# Shaping a minibinder against a histidine-containing phosphotransfer protein

The site on this target, a histidine-containing phosphotransfer protein from Moraceae, poses a problem of mixed chemistry. Its largely helical surface sets leucine, methionine and aromatic side chains among serines and charged groups. A binder has to cover the greasy parts without cutting polar groups off from water and leaving them unpartnered.

Target sequence: MEPNSTDPLREQLAIMRNSLLDEKMLDIHFRLLETLELENKEKPNFVEDTMNMYFESSAEKIAIFEDALENPPSDFSDLKRHIYQFKGSSGSVGAIKVMNEVVRLIECIDKGDIEGAKIVVQHIKKERDTLEGRLEPYFQVSFRSNYQKSIFDSLY

Starting 68-residue minibinder: MEDIIEKIIELLEKLAKNPSLKYFVDKYIPEVKKIVDDDDDDDEEKKLILDGMMFFLSFIIFKLKDKN

The predicted pose of the binder on its target:
Amino acid sequence: MEPNSTDPLREQLAIMRNSLLDEKMLDIHFRLLETLELENKEKPNFVEDTMNMYFESSAEKIAIFEDALENPPSDFSDLKRHIYQFKGSSGSVGAIKVMNEVVRLIECIDKGDIEGAKIVVQHIKKERDTLEGRLEPYFQVSFRSNYQKSIFDSLY
Amino acid sequence: MEDIIEKIIELLEKLAKNPSLKYFVDKYIPEVKKIVDDDDDDDEEKKLILDGMMFFLSFIIFKLKDKN
Repeated sequence: MEPNSTDPLREQLAIMRNSLLDEKMLDIHFRLLETLELENKEKPNFVEDTMNMYFESSAEKIAIFEDALENPPSDFSDLKRHIYQFKGSSGSVGAIKVMNEVVRLIECIDKGDIEGAKIVVQHIKKERDTLEGRLEPYFQVSFRSNYQKSIFDSLY
Repeated sequence: MEDIIEKIIELLEKLAKNPSLKYFVDKYIPEVKKIVDDDDDDDEEKKLILDGMMFFLSFIIFKLKDKN
């Protein structure tokens, strides 16, 4: 029998994360973030902080995409710079559904298909918002787990 | 381009010093190589993708050093 040192909340977190991995909402890069958090006990909110930074950055990128497509510039090189940077950041946190839509955005821009690009930007926004919403209950469980551990540690 | 790659490798090597993280870091290194070796992207596009990756790796390392 494996020692039962894990609380039920940690088991719930693993189930939630495995569901997100199985659905391809996230990939193994998210597991790296989880491992970093476990190895750094003084950073109990590391995964949440990292993903919130990604969500803030992605919201800024999406606004840039929307503005550029509604008021197209004479030169799309600046827009493409933001798109490629966003592809890299999405891959880095494991947001593979968002990244796949970013690839489709690149294809639209390369074809000059501005109306298609507008549609893809809305798909990017949907996938980004869906991922954020799916992670919200994960972080709520993570917060409860950390709070229970903090109370336990203060008793000893 | 080589400056960005070198910095990313340095960050990954710092993470890999922790044996618990080495497996995950070893998965990250081939992703960098895929970006570099992709014949469909030109060098400027590769640099921009690596910039996005670099930003988040640097953020990760910074948060790990934060004593908060």

Nothing here is measured in a lab: the structures and the effect of each mutation are computed predictions.

The starting binder meets the target mainly through its second and third helices. Each trial mutates the working design, the best so far, and is compared with it.

## Trial 1: F56M

F56M, in the binder's third helix, is predicted to strengthen binding greatly. The phenylalanine lies against target M53, Y54 and V93. Methionine keeps Y54 and V93, leaves M53, and reaches S89 and S92. Nearby, binder F55 gains target S57, while binder Y28 loses its hydrogen bond to target S92.

Both side chains are hydrophobic, but methionine is slender and flexible, so it probably follows this surface better than a rigid ring. M56 enters the working design.

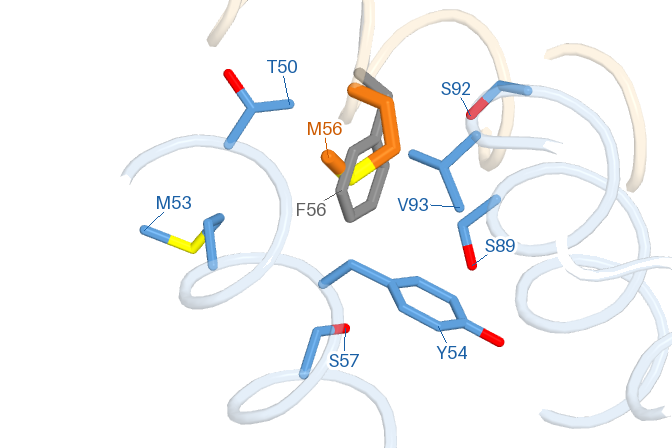
F56M beside target M53, Y54, S89, S92 and V93, with the old side chain gray, the new one orange and target residues blue, as in all the close-ups. These views use one predicted model apiece and draw its polar contacts as dashes; only those that persist from model to model count as bonds in the text.

## Trial 2: L21N and F24T

Together, L21N and F24T in the second helix are predicted to strengthen binding. Binder N21 retains the leucine's contact with target L36 and adds a hydrogen bond to target N40, as does binder N18. The smaller T24 still touches target L36 but gives up the phenylalanine's contact with L32.

This edge of the site seems to suit compact polar residues, whose hydrogen bonds may repay some lost hydrophobic contact. Neither mutation is tested alone, so the credit belongs to the pair, and both are carried forward.

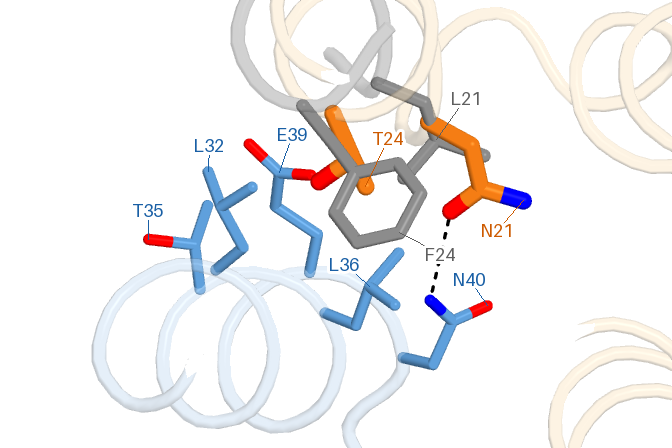
L21N and F24T with target L32, T35, L36, E39 and N40.

## Trial 3: E45G

The prediction for E45G, in the third helix, is weaker binding. Binder E45 rests against target Y84 and hydrogen-bonds to it, whereas glycine scarcely reaches that residue. Binder M56 also loses target S92, and new contacts elsewhere, including a hydrogen bond from binder T24 to target E39, do not make up the difference.

Losing a partner for the tyrosine is a likely cause, and glycine's flexibility may also loosen the helix. E45 stays.

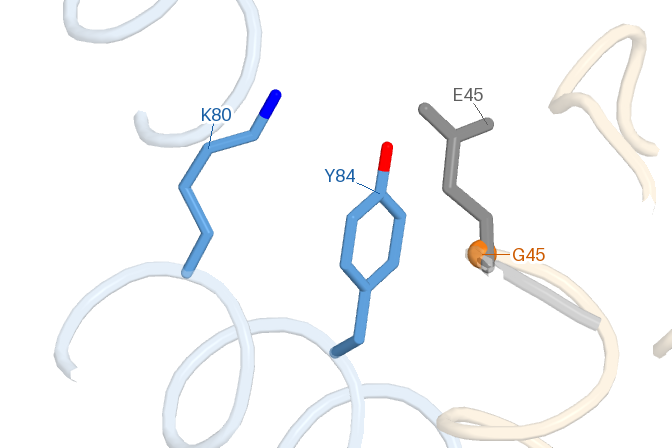
E45G near target K80 and Y84.

## Trial 4: E45G and M56F

Combining E45G with M56F is also predicted to weaken binding. Glycine again all but loses target Y84. The restored phenylalanine keeps target S92 and V93 but trades Y54 and S89 for L33 and T50, while binder I60 loses target L33.

The result agrees with the separate trials at these positions, though it does not show how much each mutation costs here. The working design keeps E45 and M56.

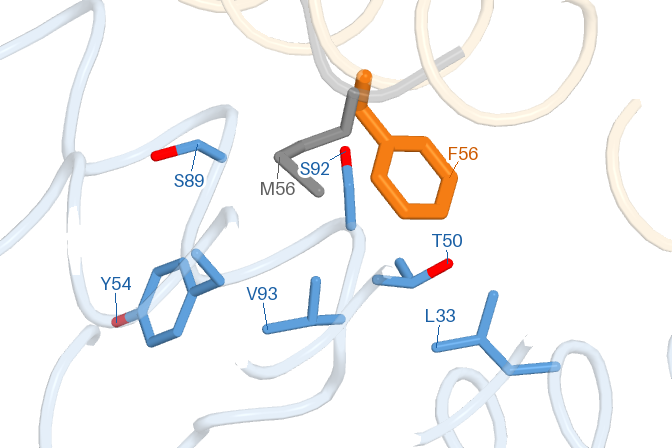
M56F among target L33, T50, Y54, S89, S92 and V93.

## Trial 5: F59S

F59S weakens predicted binding. From the third helix, binder F59 spans target D49, T50 and M53; serine reaches only M53. Binder K63 picks up target T50 and M53 but loses its salt bridge to D49.

The ring probably provides a broad cover that a small hydroxyl side chain cannot replace. F59 is retained.

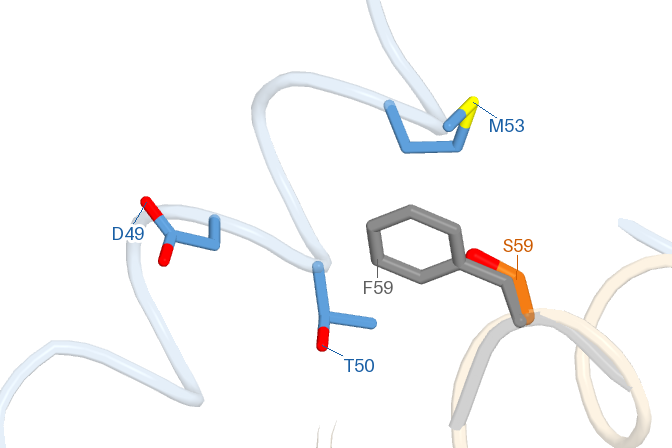
F59S with target D49, T50 and M53.

## Trial 6: F59K

A lysine at the same position, F59K, is likewise expected to weaken binding. It too touches only target M53, and binder F55 loses its own contact with that methionine.

Lysine could in principle pair with target D49, but no such salt bridge appears. With both a short and a long polar replacement falling behind, the ring's flat hydrophobic face looks like the useful feature, and it stays.

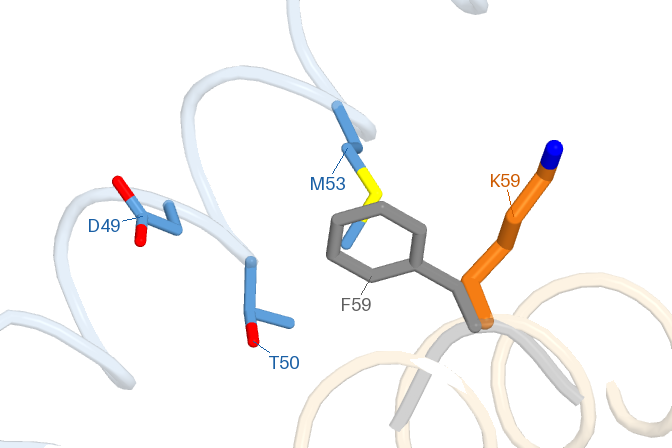
F59K with target D49, T50 and M53.

## Trial 7: I49F

With I49F, in the third helix, binding is predicted to weaken. Binder I49 touches target Y84 and K87. Phenylalanine keeps K87 and reaches G88, but loses Y84.

The compact, branched isoleucine probably fits beside the tyrosine in a way the larger ring cannot, so added hydrophobic bulk brings no benefit. I49 remains.

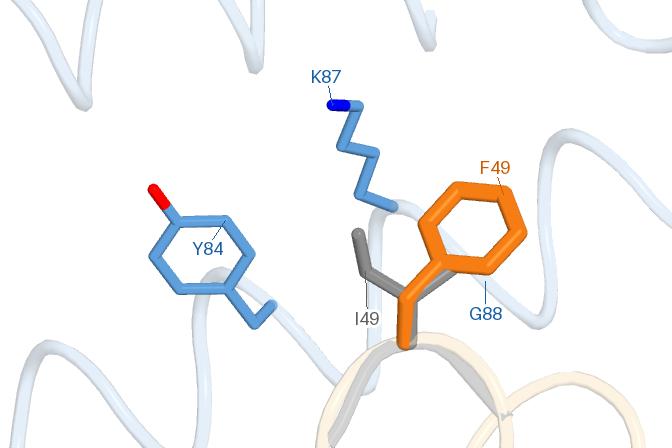
I49F beside target Y84, K87 and G88.

## Trial 8: E31H and L48K

E31H and L48K together leave predicted binding about the same. In the second helix, binder H31 keeps the glutamate's contact with target H29, adds a hydrogen bond to it and reaches G91. In the third, K48 touches target R81 and Y84 just as leucine does, plausibly through its hydrocarbon stem.

Both mutations could be harmless, or a gain could mask a loss. Neither is adopted.

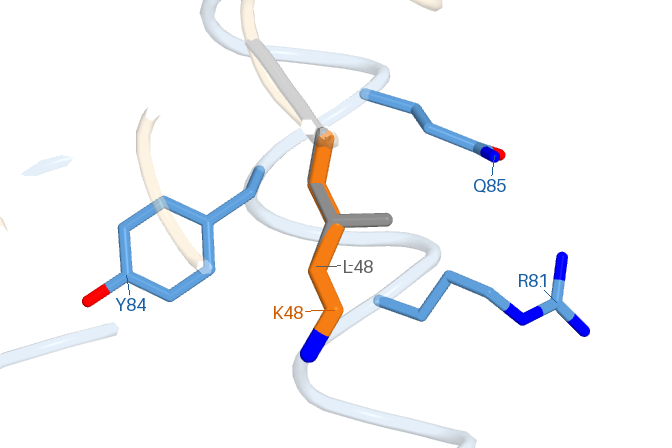
L48K with target R81, Y84 and Q85.

## Trial 9: L48K and L64F

Pairing L48K with L64F is predicted to weaken binding sharply. Binder K48 again retains target R81 and Y84. Late in the third helix, L64 touches target L36, N40 and F46, and phenylalanine loses F46. Binder N18 and N21 both lose their hydrogen bonds to target N40, with N18 shifting to E39.

The larger ring may disrupt the arrangement around N40, but neither mutation is tested alone, so that remains a suspicion. Both leucines stay.

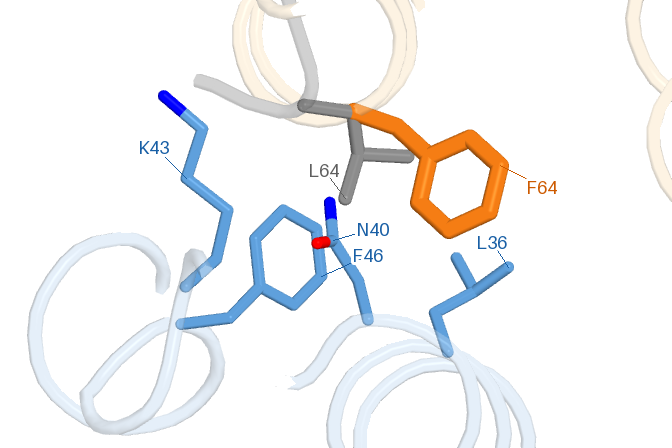
L64F among target L36, N40, K43 and F46.

## Trial 10: K27Q

K27Q, in the second helix, is predicted to strengthen binding. Lysine and glutamine both touch target L32, so the direct contact does not explain the gain. Elsewhere, binder L15 gains target L36, binder E31 gains target I28, and binder T24 hydrogen-bonds to target E39, while binder Y23 loses target L32.

Removing a charge beside a leucine may let the helix settle more comfortably. Q27 joins the working design.

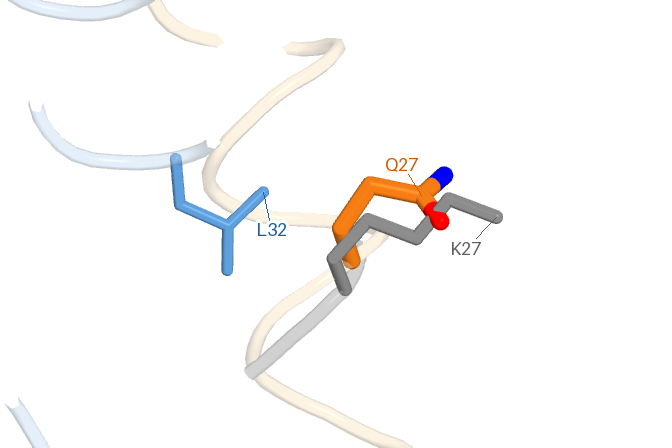
K27Q next to target L32.

## Trial 11: D41T and N68S

The loop mutations D41T and N68S make little difference to predicted binding. Binder D41 forms a salt bridge with target K87, whereas threonine has no consistent contact. Position 68 makes no lasting contact as either asparagine or serine.

The salt bridge appears dispensable in this pairing, perhaps because water competes well for charges on a loop. The working design is unchanged.

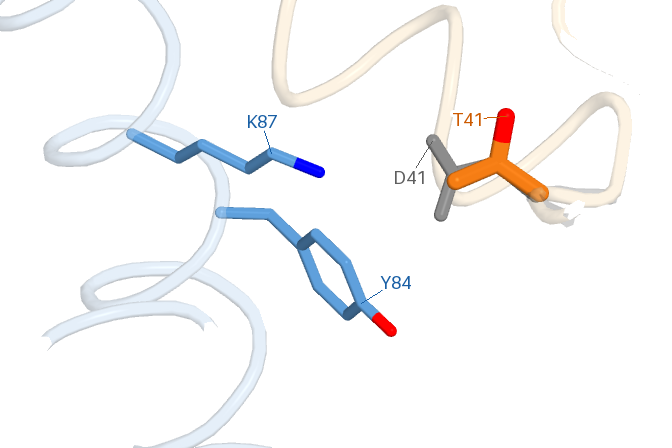
D41T near target Y84 and K87.

## Trial 12: N21Q and T24E

Predicted binding falls steeply with N21Q and T24E. Binder Q21 touches target L36 and E39 but lacks the asparagine's hydrogen bond to N40, which binder N18 also loses. Binder E24 gains a salt bridge to target R31 and touches L32 and T35, giving up the threonine's contact with L36 and hydrogen bond to E39.

The longer side chains seem to pull the second helix away from its polar partners, and a new salt bridge does not compensate. Their separate effects are unknown, and N21 and T24 stay.

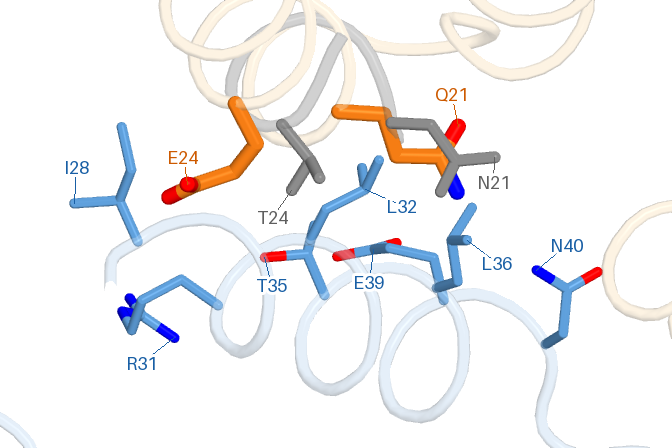
N21Q and T24E, with the old binder laid onto the new pose, near target R31, L32, L36, E39 and N40.

## Trial 13: L48R

L48R is predicted to weaken binding. Arginine keeps the leucine's contacts with target R81 and Y84, but binder E31, M53 and I60 lose target I28, S92 and T50, respectively.

The local contacts do not explain this. Repulsion from target R81 is possible, though lysine carries the same charge and is tolerated alongside E31H, so charge may not be the whole story. L48 is kept.

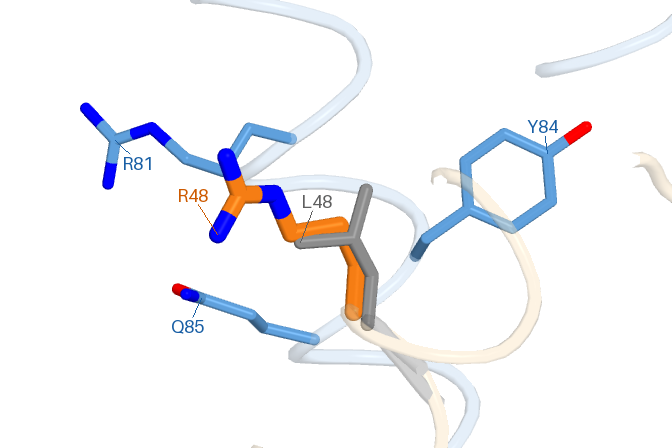
L48R with target R81, Y84 and Q85.

## Trial 14: M53D

M53D, in the binder's third helix, is predicted to weaken binding severely. The methionine lies against target S92. With aspartate, the complex cannot be placed reliably, so there are no new contacts to interpret.

A short, charged side chain here would probably shed water without finding an adequate partner. Binder M53 stays.

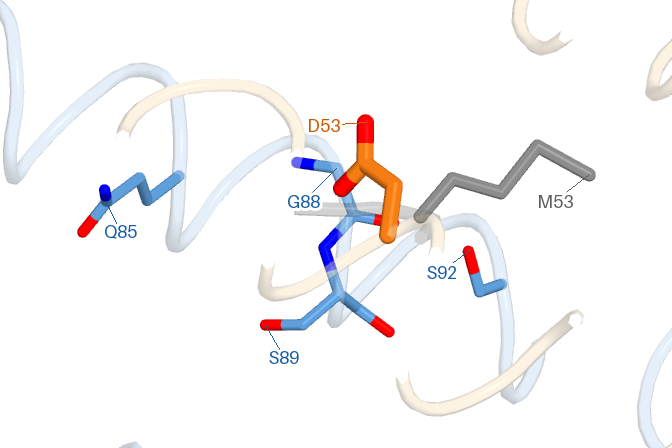
Binder M53D near target Q85, G88, S89 and S92.

## Trial 15: K7Q

For K7Q, in the first helix, the computed result is weaker binding. Neither side chain makes a lasting contact with the target, yet binder L15 and E31 lose target L36 and I28, and binder T24 loses its hydrogen bond to target E39.

Any effect is presumably indirect, perhaps through how the binder's helices sit together. K7 is retained.

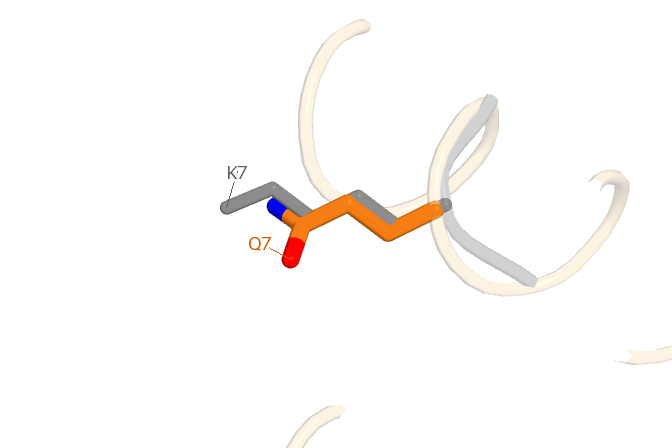
K7Q, with no target residue close enough to be drawn.

## Trial 16: K63Y

K63Y, in the third helix, leaves predicted binding essentially unchanged. Binder K63 touches target F46 and forms a salt bridge with D49. Tyrosine keeps both neighbors, replaces the salt bridge with a hydrogen bond, and reaches target K43, while binder I60 loses target L33.

Each offers a nonpolar body and a polar tip, which may explain the even trade. K63 stays.

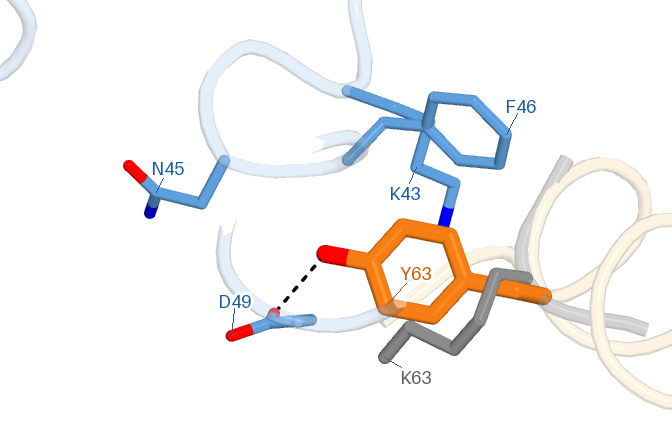
K63Y with target K43, N45, F46 and D49.

## The final design

The best design overall is the one from trial 10, carrying L21N, F24T, K27Q and F56M. It is predicted to bind far more strongly than the start, with a confidently modelled interface.

Final sequence: MEDIIEKIIELLEKLAKNPSNKYTVDQYIPEVKKIVDDDDDDDEEKKLILDGMMFMLSFIIFKLKDKN

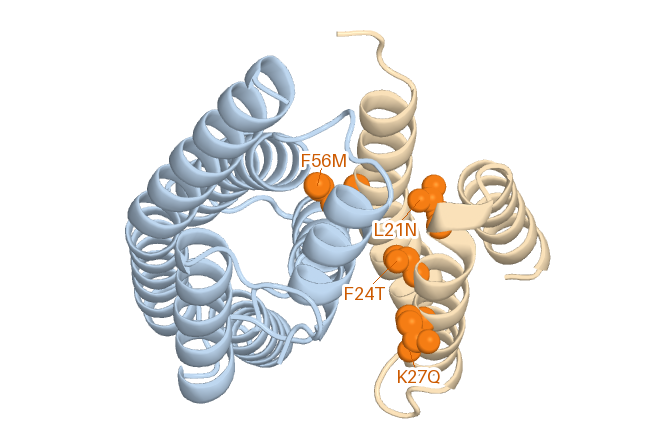
The whole final complex, with the target pale blue, the binder pale orange and side chains that differ from the start as orange spheres.

## What this target wants from a binder

The predictions favor a third helix with well-fitted hydrophobic side chains: flexible M56 against target Y54, S89, S92 and V93, binder M53 beside target S92, and aromatic F59 across target D49, T50 and M53. Around target Y84, they favor binder L48, compact I49 and hydrogen-bonding E45. Leucine remains the supported choice at binder position 64, beside target F46, while position 63 accepts lysine or tyrosine as a partner for target D49.

On the second helix, they favor neutral polar residues: N21 and T24 together, hydrogen-bonding to target N40 and E39, and Q27 beside target L32.

The changes to avoid, by these predictions, are phenylalanine at binder positions 49 or 56, serine or lysine at 59, aspartate at 53, glycine at 45, arginine at 48, and the pairs N21Q with T24E and L48K with L64F. Even K7, away from the interface, is better kept than changed to glutamine.